# Mutating a minibinder against a Chloroflexota nucleotidyltransferase domain-containing protein

The target is a nucleotidyltransferase domain-containing protein from Chloroflexota.

Target sequence: MHKDLRRHKLEEREVKLLLERMAGVLREIPGLIAAVLYGSVAEGLPFRDVDVALVVDRRVHPPDRDWELVNRVADRLEAGIPFPPDVHVVNDAPVALRYNVTKGKPFLVRDREAWYAFMERAWDMYFDFAPFARRYLEEMAGER

Starting binder sequence: MTVLELAKKFLMLFAKFYLTDDDDKEEKEKIIEEMKEVLEEYKEKGAYSKEDFDLYNRVKKSR

Predicted starting complex, target first:
């Protein structure tokens, strides 16, 4: 019988400590452009898993070996934080997921220029492929 | 600026907030003020973004 994901909720101070701990855990892993906390924890909502996105240098981590990197990162985080991690490499993720990652909390950024480039590409693609979204529906909706 | 350009500016400000050192409180407050200005520009253009408003509130709570 599972208790549910609503058993965990962190205050802002606790989120900051979690981010610092995760940064320390992942510091020795080469080829990370950025690591980002996203999902329920980043939004201040109750959660069961800690969602972690990795943006990686493809010269170091080819896509066909992402499973090895994900397993290594997950193992390190399980040993270093008190919540189960859910790790994804997001370089080639669906556009909506990449967009959500840009709204997360980056806790390790080794290449600011590449991280900004990732975000700008995600925003450009998201706004091109979600035309009903912000600019049309919000202007025409009566919710204002 | 167009609504699209404002949306990208807002998201860049949001991203910079979390990359700014917690000790640099002046820069963090400046970023929050710039985000507020983008929300006001949405109003001037007759636009509204619940998503951006929610992000702004999250940033204010986490400073």
């Amino acid at each position: 019988m599972h208790k549910d994901l609503r058993r965990h909720k962190l205050e802002e101070r606790e989120v900051k400590l979690l981010l610092e701990r995760m940064a320390g855990v992942l510091r020795e892993i080469p080829g990370l452009i950025a690591a980002v906390l996203y999902g329920s924890v980043a939004e201040g909502l109750p959660f069961r898993d800690v969602d972690v996105a990795l943006v990686v240098d493809r010269r170091v981590h080819p896509p066909d070996r992402d499973w090895e990197l994900v397993n290594r990162v997950a193992d390190r985080l399980e040993a270093g934080i008190p919540f189960p991690p859910d790790v994804h490499v997001v370089n080639d993720a669906p556009v909506a997921l990449r967009y959500n990652v840009t709204k997360g909390k980056p806790f390790l950024v080794r290449d600011r220029e590449a991280w900004y480039a990732f975000m700008e590409r995600a925003w450009d693609m998201y706004f091109d492929f979600a035309p009903f979204a912000r600019r049309y529906l919000e202007e025409m909706a009566g919710e204002r | 600026m167009t609504v699209l350009e404002l949306a990208k500016k807002f998201l860049m400000l949001f991203a910079k907030f979390y990359l700014t050192d917690d000790d640099d409180k002046e820069e963090k407050e400046k970023i929050i003020e710039e985000m507020k200005e983008v929300l006001e520009e949405y109003k001037e253009k007759g636009a509204y973004s619940k998503e951006d408003f929610d992000l702004y509130n999250r940033v204010k709570k986490s400073r």

None of these binders has been made or assayed, and every structure and binding outcome is a computed prediction.

## Step 1: p.Asp54Asn

With p.Asp54Asn, in the binder's third helix, the modelled interface deteriorates relative to the starting design. Asp54 has no consistent contact with the target, yet the Asn variant cannot be placed with confidence. The mutation removes a negative charge while keeping nearly the same shape. The contacts do not explain why this matters, and the starting design remains the running best.

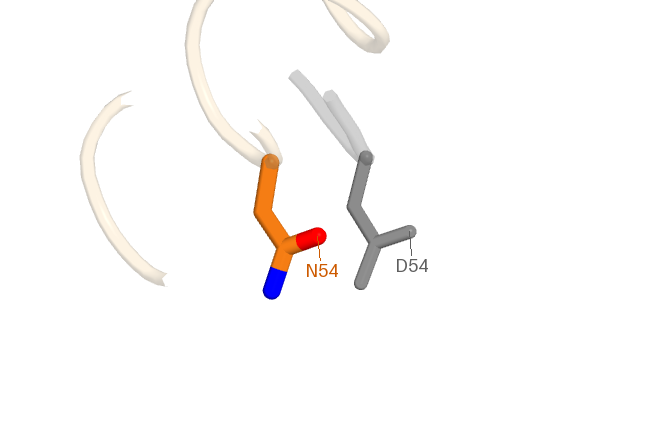
The site of p.Asp54Asn, with the old side chain in gray and the new in orange; target residues, blue in these close-ups, are too distant to appear here. Dashes in these pictures mark polar contacts in a single prediction; the text counts only contacts that most of the models share.

## Step 2: p.Tyr48Gln

The loop mutation p.Tyr48Gln gives a poorer predicted binder. Tyr48 has no steady partner on the target, but with Gln in its place the binding pose becomes uncertain. The aromatic ring might support the binder's own loop, although the interface offers no direct explanation. Tyr48 stays.

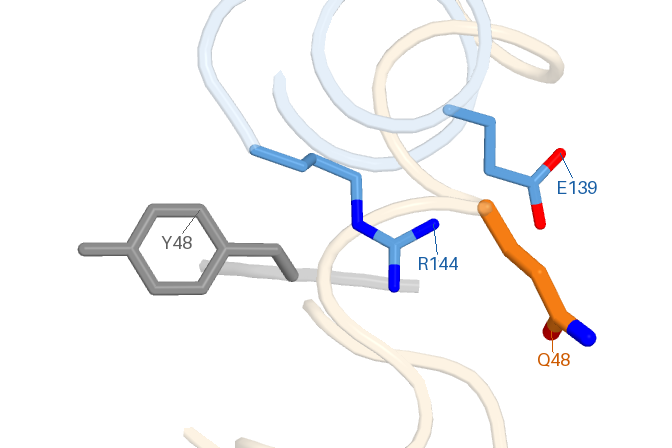
The p.Tyr48Gln variant laid onto the earlier pose, with target Glu139 and Arg144.

## Step 3: p.Leu19Gln

In the first helix, p.Leu19Gln is predicted to weaken binding. Leu19 nestles against target Pro106, Val109 and Tyr116 and makes a backbone hydrogen bond with target Arg112. The variant yields no reliable pose. Gln brings a polar amide to a largely nonpolar patch, which probably favors the compact hydrocarbon of Leu. The mutation is dropped.

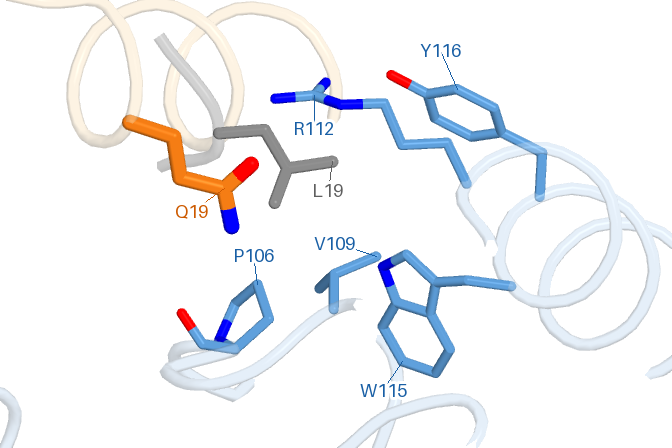
The p.Leu19Gln variant superimposed on the earlier pose, among target Pro106, Val109, Arg112, Trp115 and Tyr116.

## Step 4: p.Ala47Trp

The modelled interface is about as good with p.Ala47Trp as without it. Ala47, in a binder loop, makes no lasting contact, whereas the much larger Trp reaches target Tyr136, Leu137 and Met140. These are reasonable hydrophobic partners for an indole ring, but added contact need not bring a net gain. The running best keeps Ala47.

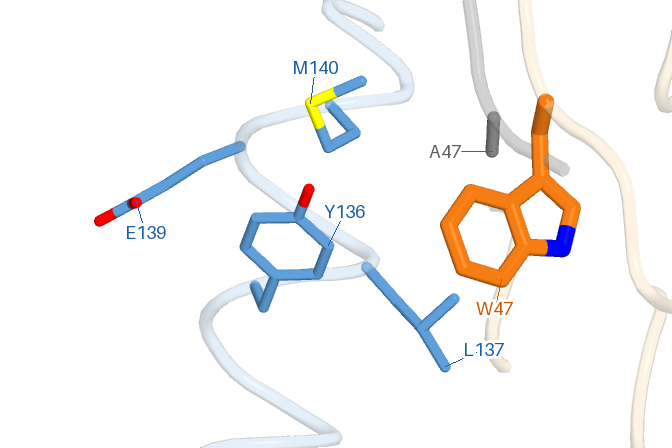
The p.Ala47Trp site beside target Tyr136, Leu137, Glu139 and Met140.

## Step 5: p.Lys8Tyr

The variant carrying p.Lys8Tyr underperforms in silico. Lys8 does two jobs from the first helix: it forms a salt bridge with target Asp124 and lies against target Phe127. Tyr could in principle pack with that ring, but it has no positive charge to offer the Asp. Losing the ion pair may be why no convincing pose emerges. Lys8 is retained.

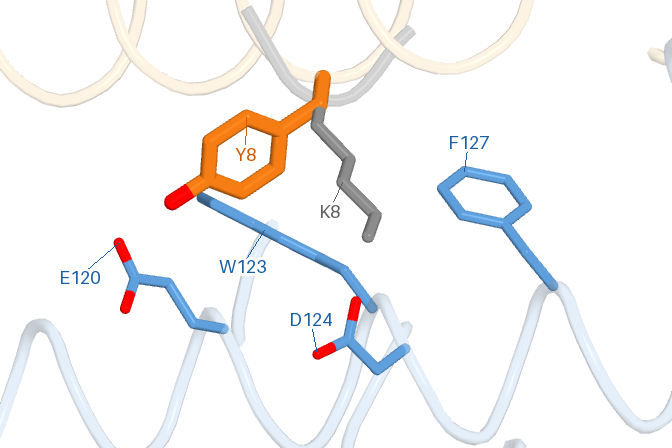
The p.Lys8Tyr variant overlaid on the earlier pose, with target Glu120, Trp123, Asp124 and Phe127.

## Step 6: p.Asp22Gln

With p.Asp22Gln, the design is expected to be a weaker binder. Asp22, in the loop after the first helix, forms a salt bridge with target Lys16. Neutral Gln can make hydrogen bonds but cannot replace that charge pairing, and the variant's placement is uncertain. This suggests that an acidic side chain is useful here, and Asp22 stays.

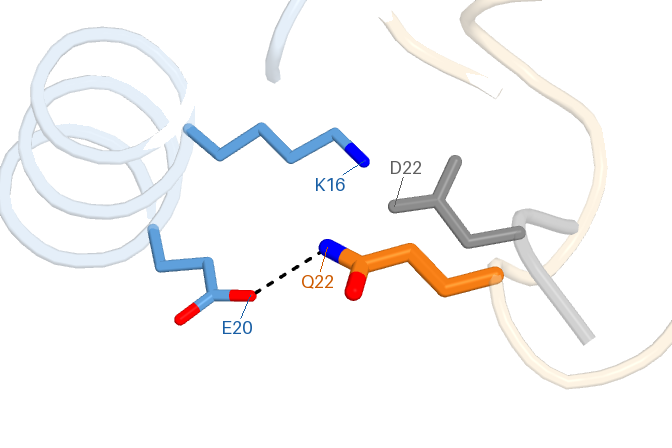
The p.Asp22Gln site with target Lys16 and Glu20.

## Step 7: p.Leu19Trp

The modelled interface deteriorates with p.Leu19Trp. The fit of Leu19 against target Pro106, Val109 and Tyr116 gives way to a complex that cannot be modelled confidently. Trp is hydrophobic, but it is also bulky and rigid. Read alongside the Gln result, this suggests that the site selects for both nonpolar character and moderate size. The starting design is still the running best.

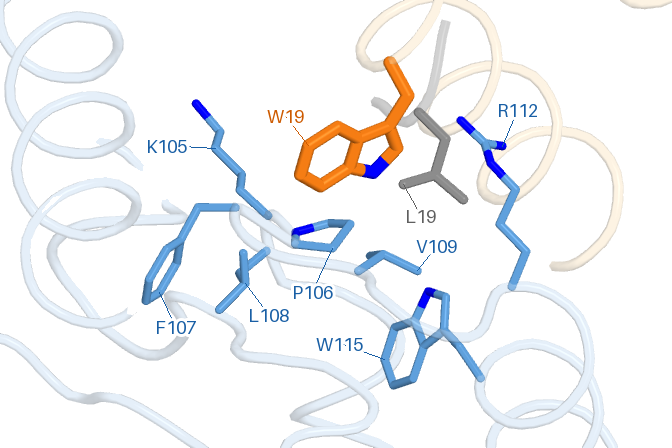
The p.Leu19Trp variant laid onto the earlier pose, with target residues including Pro106, Val109, Arg112 and Trp115.

## Step 8: p.Asp52Phe

In the third helix, p.Asp52Phe gives a far better predicted binder. Asp52 has no steady contact with the target, and Phe52 only grazes target Tyr99. Elsewhere, binder Lys16 comes to rest against target Tyr116, while binder Lys8 loses its packing with target Phe127.

So light a touch hardly explains so large a gain. The ring may help organize the binder's helices or settle their orientation on the target, but that is an inference. This variant becomes the running best.

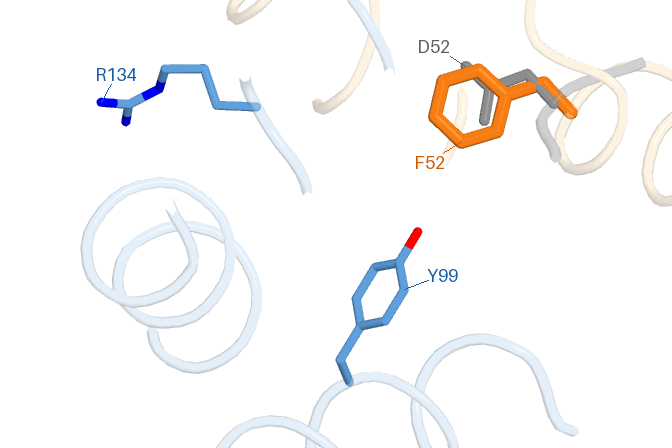
The p.Asp52Phe site with target Tyr99 and Arg134.

## Step 9: p.Phe52Leu

The mutation p.Phe52Leu is predicted to weaken binding greatly. Leu does not keep even the glancing contact with target Tyr99, and the pose shifts. Binder Lys16, Leu19 and Tyr48 lose their packing with target Tyr116, Pro106 and Met140, respectively, although binder Lys8 regains target Phe127.

Leu removes the original Asp charge just as Phe does, so charge removal alone is unlikely to explain the previous gain. The size or flat shape of the ring seems to matter. Phe52 is kept.

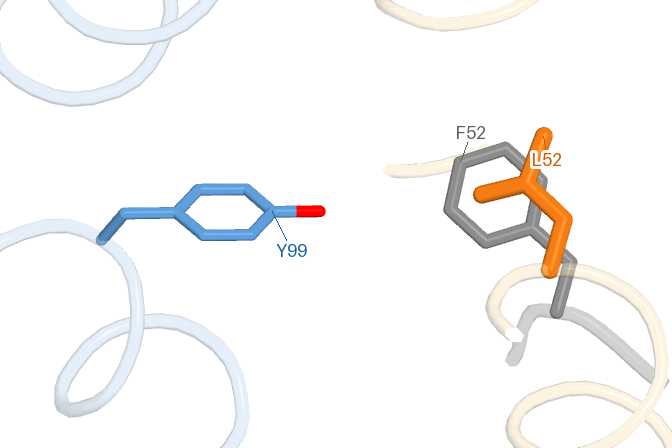
The p.Phe52Leu site near target Tyr99.

## Step 10: p.Asp22Arg

Reversing a loop charge with p.Asp22Arg yields a poorer predicted binder. In the running best, Asp22 only brushes target Lys16. Arg22 instead makes a salt bridge with target Glu20. Binder Ser62 gains a hydrogen bond to target Glu12 and binder Lys8 packs with target Phe127, but binder Tyr48 leaves target Met140.

A new salt bridge does not guarantee progress. Both Gln and Arg give up the negative charge near target Lys16, which may be their shared drawback, though Asp's faint contact here leaves that uncertain. Asp22 remains.

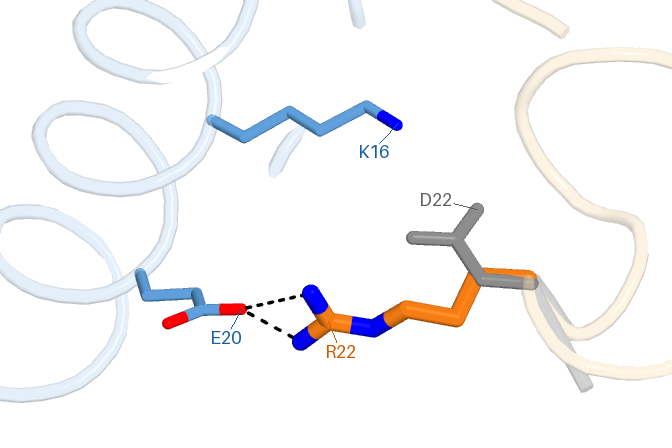
The p.Asp22Arg site with target Lys16 and Glu20.

## Step 11: p.Ala7Ser

Predicted binding is essentially unchanged by p.Ala7Ser. At this position in the first helix, Ala and Ser both sit against target Phe127. Ser adds only a hydroxyl group, which the site appears to tolerate without rewarding it. The running best keeps Ala7.

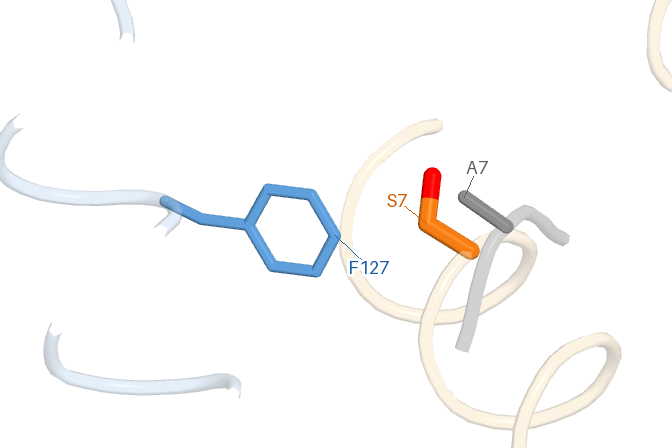
The p.Ala7Ser site next to target Phe127.

## Step 12: p.Met12Arg

With p.Met12Arg, the modelled interface improves. Met12, in the first helix, lies against target Tyr116, Glu120 and Trp123. Arg gives up Tyr116, keeps Trp123 and forms a salt bridge with Glu120. Binder Leu19 also gains target Trp115 and loses target Pro106, while binder Lys16 parts from target Tyr116.

Arg plausibly suits this mixed surface because its long side chain can pack against an aromatic ring while presenting a positive charge to a carboxylate. The mutation joins Phe52 in the running best.

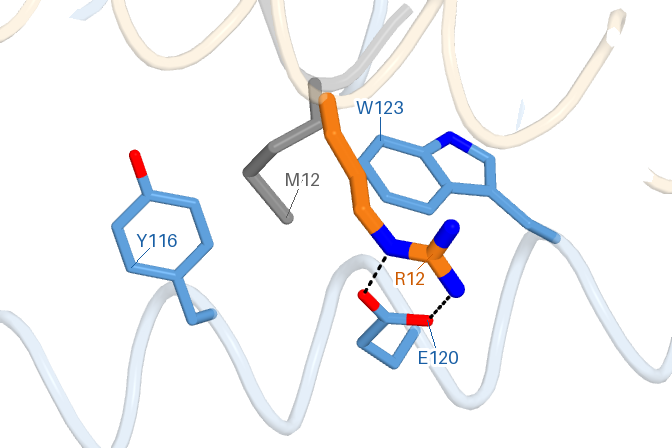
The p.Met12Arg site with target Tyr116, Glu120 and Trp123.

## Step 13: p.Arg12His

The p.Arg12His variant underperforms the running best in silico. His packs with target Tyr116 and Trp123, much as Met does, but the salt bridge to target Glu120 disappears. His is shorter than Arg and mostly uncharged at neutral pH. All three residues touch Trp123, so the ion pair is the likeliest source of Arg's advantage. Arg12 is retained.

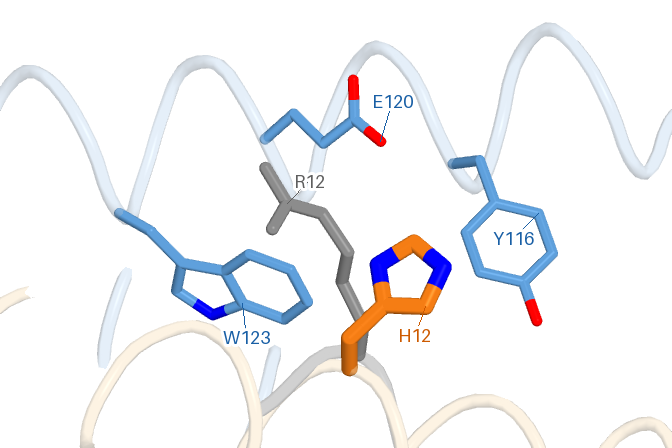
The p.Arg12His site with target Tyr116, Glu120 and Trp123.

## Step 14: p.Arg58Asn

In the third helix, p.Arg58Asn is expected to make a weaker binder. Arg58 hydrogen-bonds to the backbone of target Ala42 and Lys103 and packs against target Ala42 and Glu43. Asn retains only a marginal contact with Glu43. It can donate hydrogen bonds too, but probably lacks the length to reach these backbone groups. Arg58 stays.

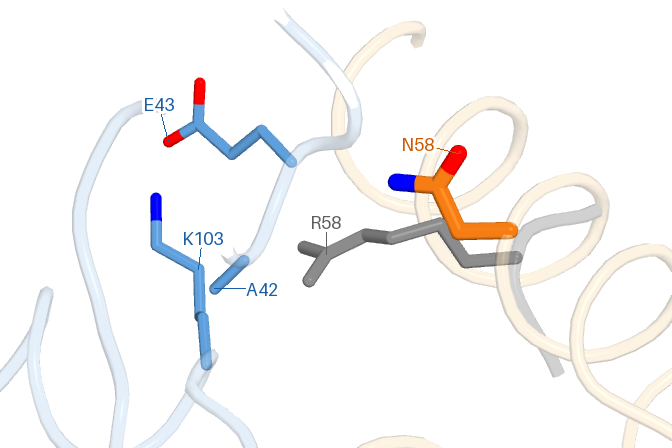
The p.Arg58Asn site with target Ala42, Glu43 and Lys103.

## Step 15: p.Ser49Tyr

The loop mutation p.Ser49Tyr leaves the design performing about the same in silico. Ser49 has no regular target partner, while Tyr settles against target Leu137 and Met140. Trp47 reaches the same patch in step 4 with a similar result, which suggests that extra aromatic packing from this loop adds little. The mutation is not carried forward.

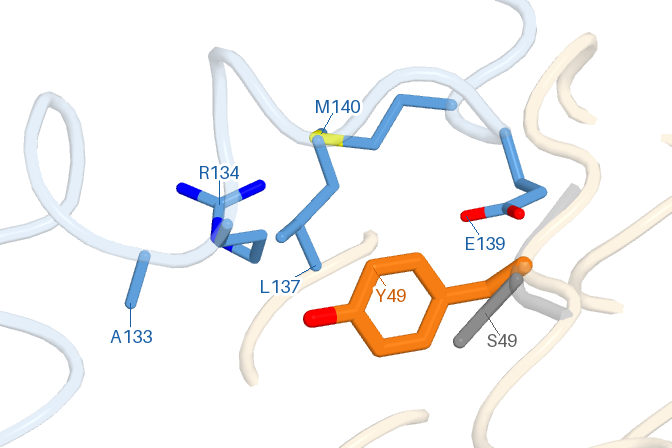
The p.Ser49Tyr site with target Ala133, Arg134, Leu137, Glu139 and Met140.

## Step 16: p.Leu11Phe

With p.Leu11Phe, the modelled interface deteriorates sharply. Leu11 projects from the first helix against target Trp123 and Phe127, and the Phe variant has no dependable pose. Aromatic neighbors might seem to invite another ring, but Phe is larger than Leu and differently shaped. It probably cannot fit without disturbing the surrounding packing. Leu11 is kept.

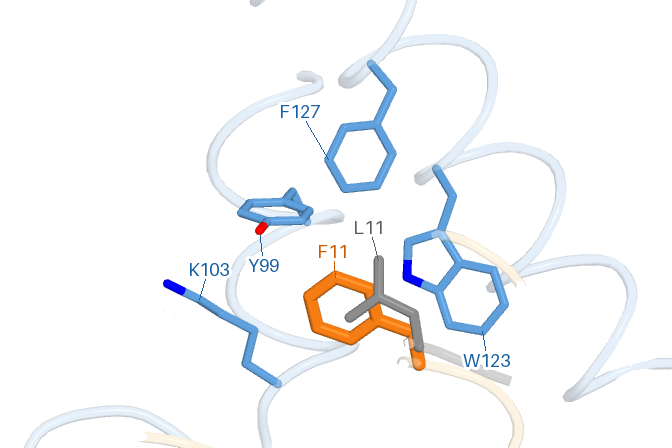
The p.Leu11Phe site with target Tyr99, Lys103, Trp123 and Phe127.

## Step 17: p.Tyr18Gln

In the first helix, p.Tyr18Gln is predicted to strengthen binding. Tyr18 rests on target Lys105 and Pro106. Gln keeps the Pro106 contact and adds a hydrogen bond to the backbone of target Gly104. Binder Leu19 trades packing with target Val109 and Trp115 for Pro106 and Arg112, and binder Val3 reaches target Leu137.

A flexible amide may suit this stretch of accessible backbone better than a large ring, though the accompanying adjustments could also contribute. This variant becomes the running best.

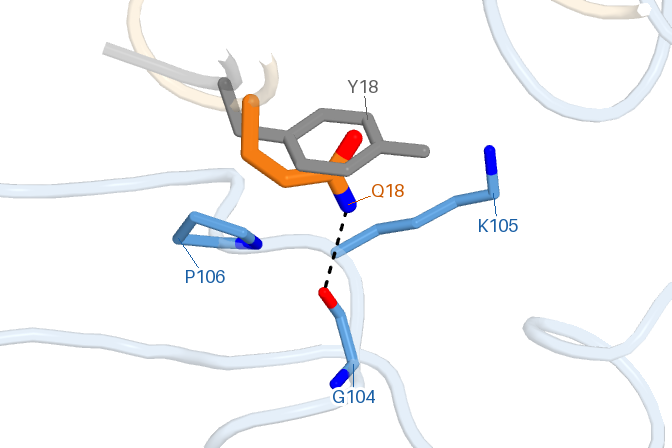
The p.Tyr18Gln site with target Gly104, Lys105 and Pro106.

## The resulting design

The overall best design combines p.Met12Arg, p.Tyr18Gln and p.Asp52Phe. It is a far better predicted binder than the starting design, and its interface is modelled with confidence.

Final binder sequence: MTVLELAKKFLRLFAKFQLTDDDDKEEKEKIIEEMKEVLEEYKEKGAYSKEFFDLYNRVKKSR

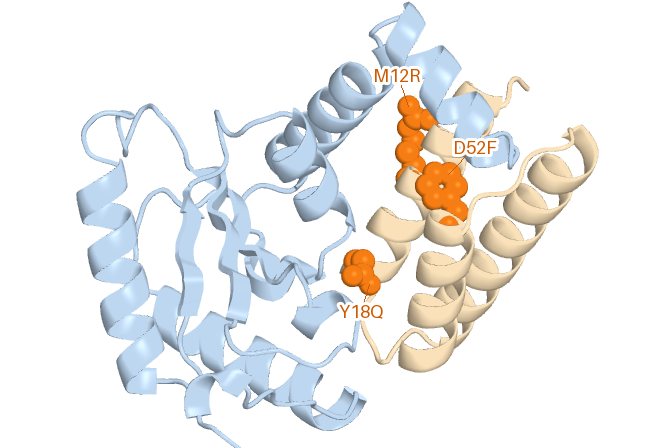
The whole final complex, with the target in pale blue, the binder in pale orange and the side chains that differ from the start as orange spheres.

## What this target wants from a binder

Along the binder's first helix, the predictions favor medium-sized aliphatic side chains at two sites: Leu11 against target Trp123 and Phe127, and Leu19 against target Pro106, Arg112 and Tyr116. They also favor long, positive side chains, with Lys8 pairing with target Asp124 and Arg12 with target Glu120. Position 18 does better with an amide that reaches the backbone of target Gly104, and the following loop prefers Asp22 near target Lys16.

In the third helix, the predictions favor the long reach of Arg58 toward the backbone of target Ala42 and Lys103, and an aromatic Phe52 despite its minimal direct contact. Binder Glu51 engages target Tyr99 and Lys103, while binder Val3, Leu4, Phe14, Ala15 and Leu55 supply further packing, but their preferences remain untested.

The computed outcomes argue against larger rings at binder positions 11 and 19, a polar amide at 19, and loss of the favored charges at 8, 12 and 22. They also discourage shortening Arg58, replacing Phe52 with Leu, or assuming that Tyr48 and Asp54 are free to change because they start without steady contacts. Aromatic side chains at binder positions 47 and 49 are tolerated, but their extra packing on target Leu137 and Met140 brings no clear predicted benefit.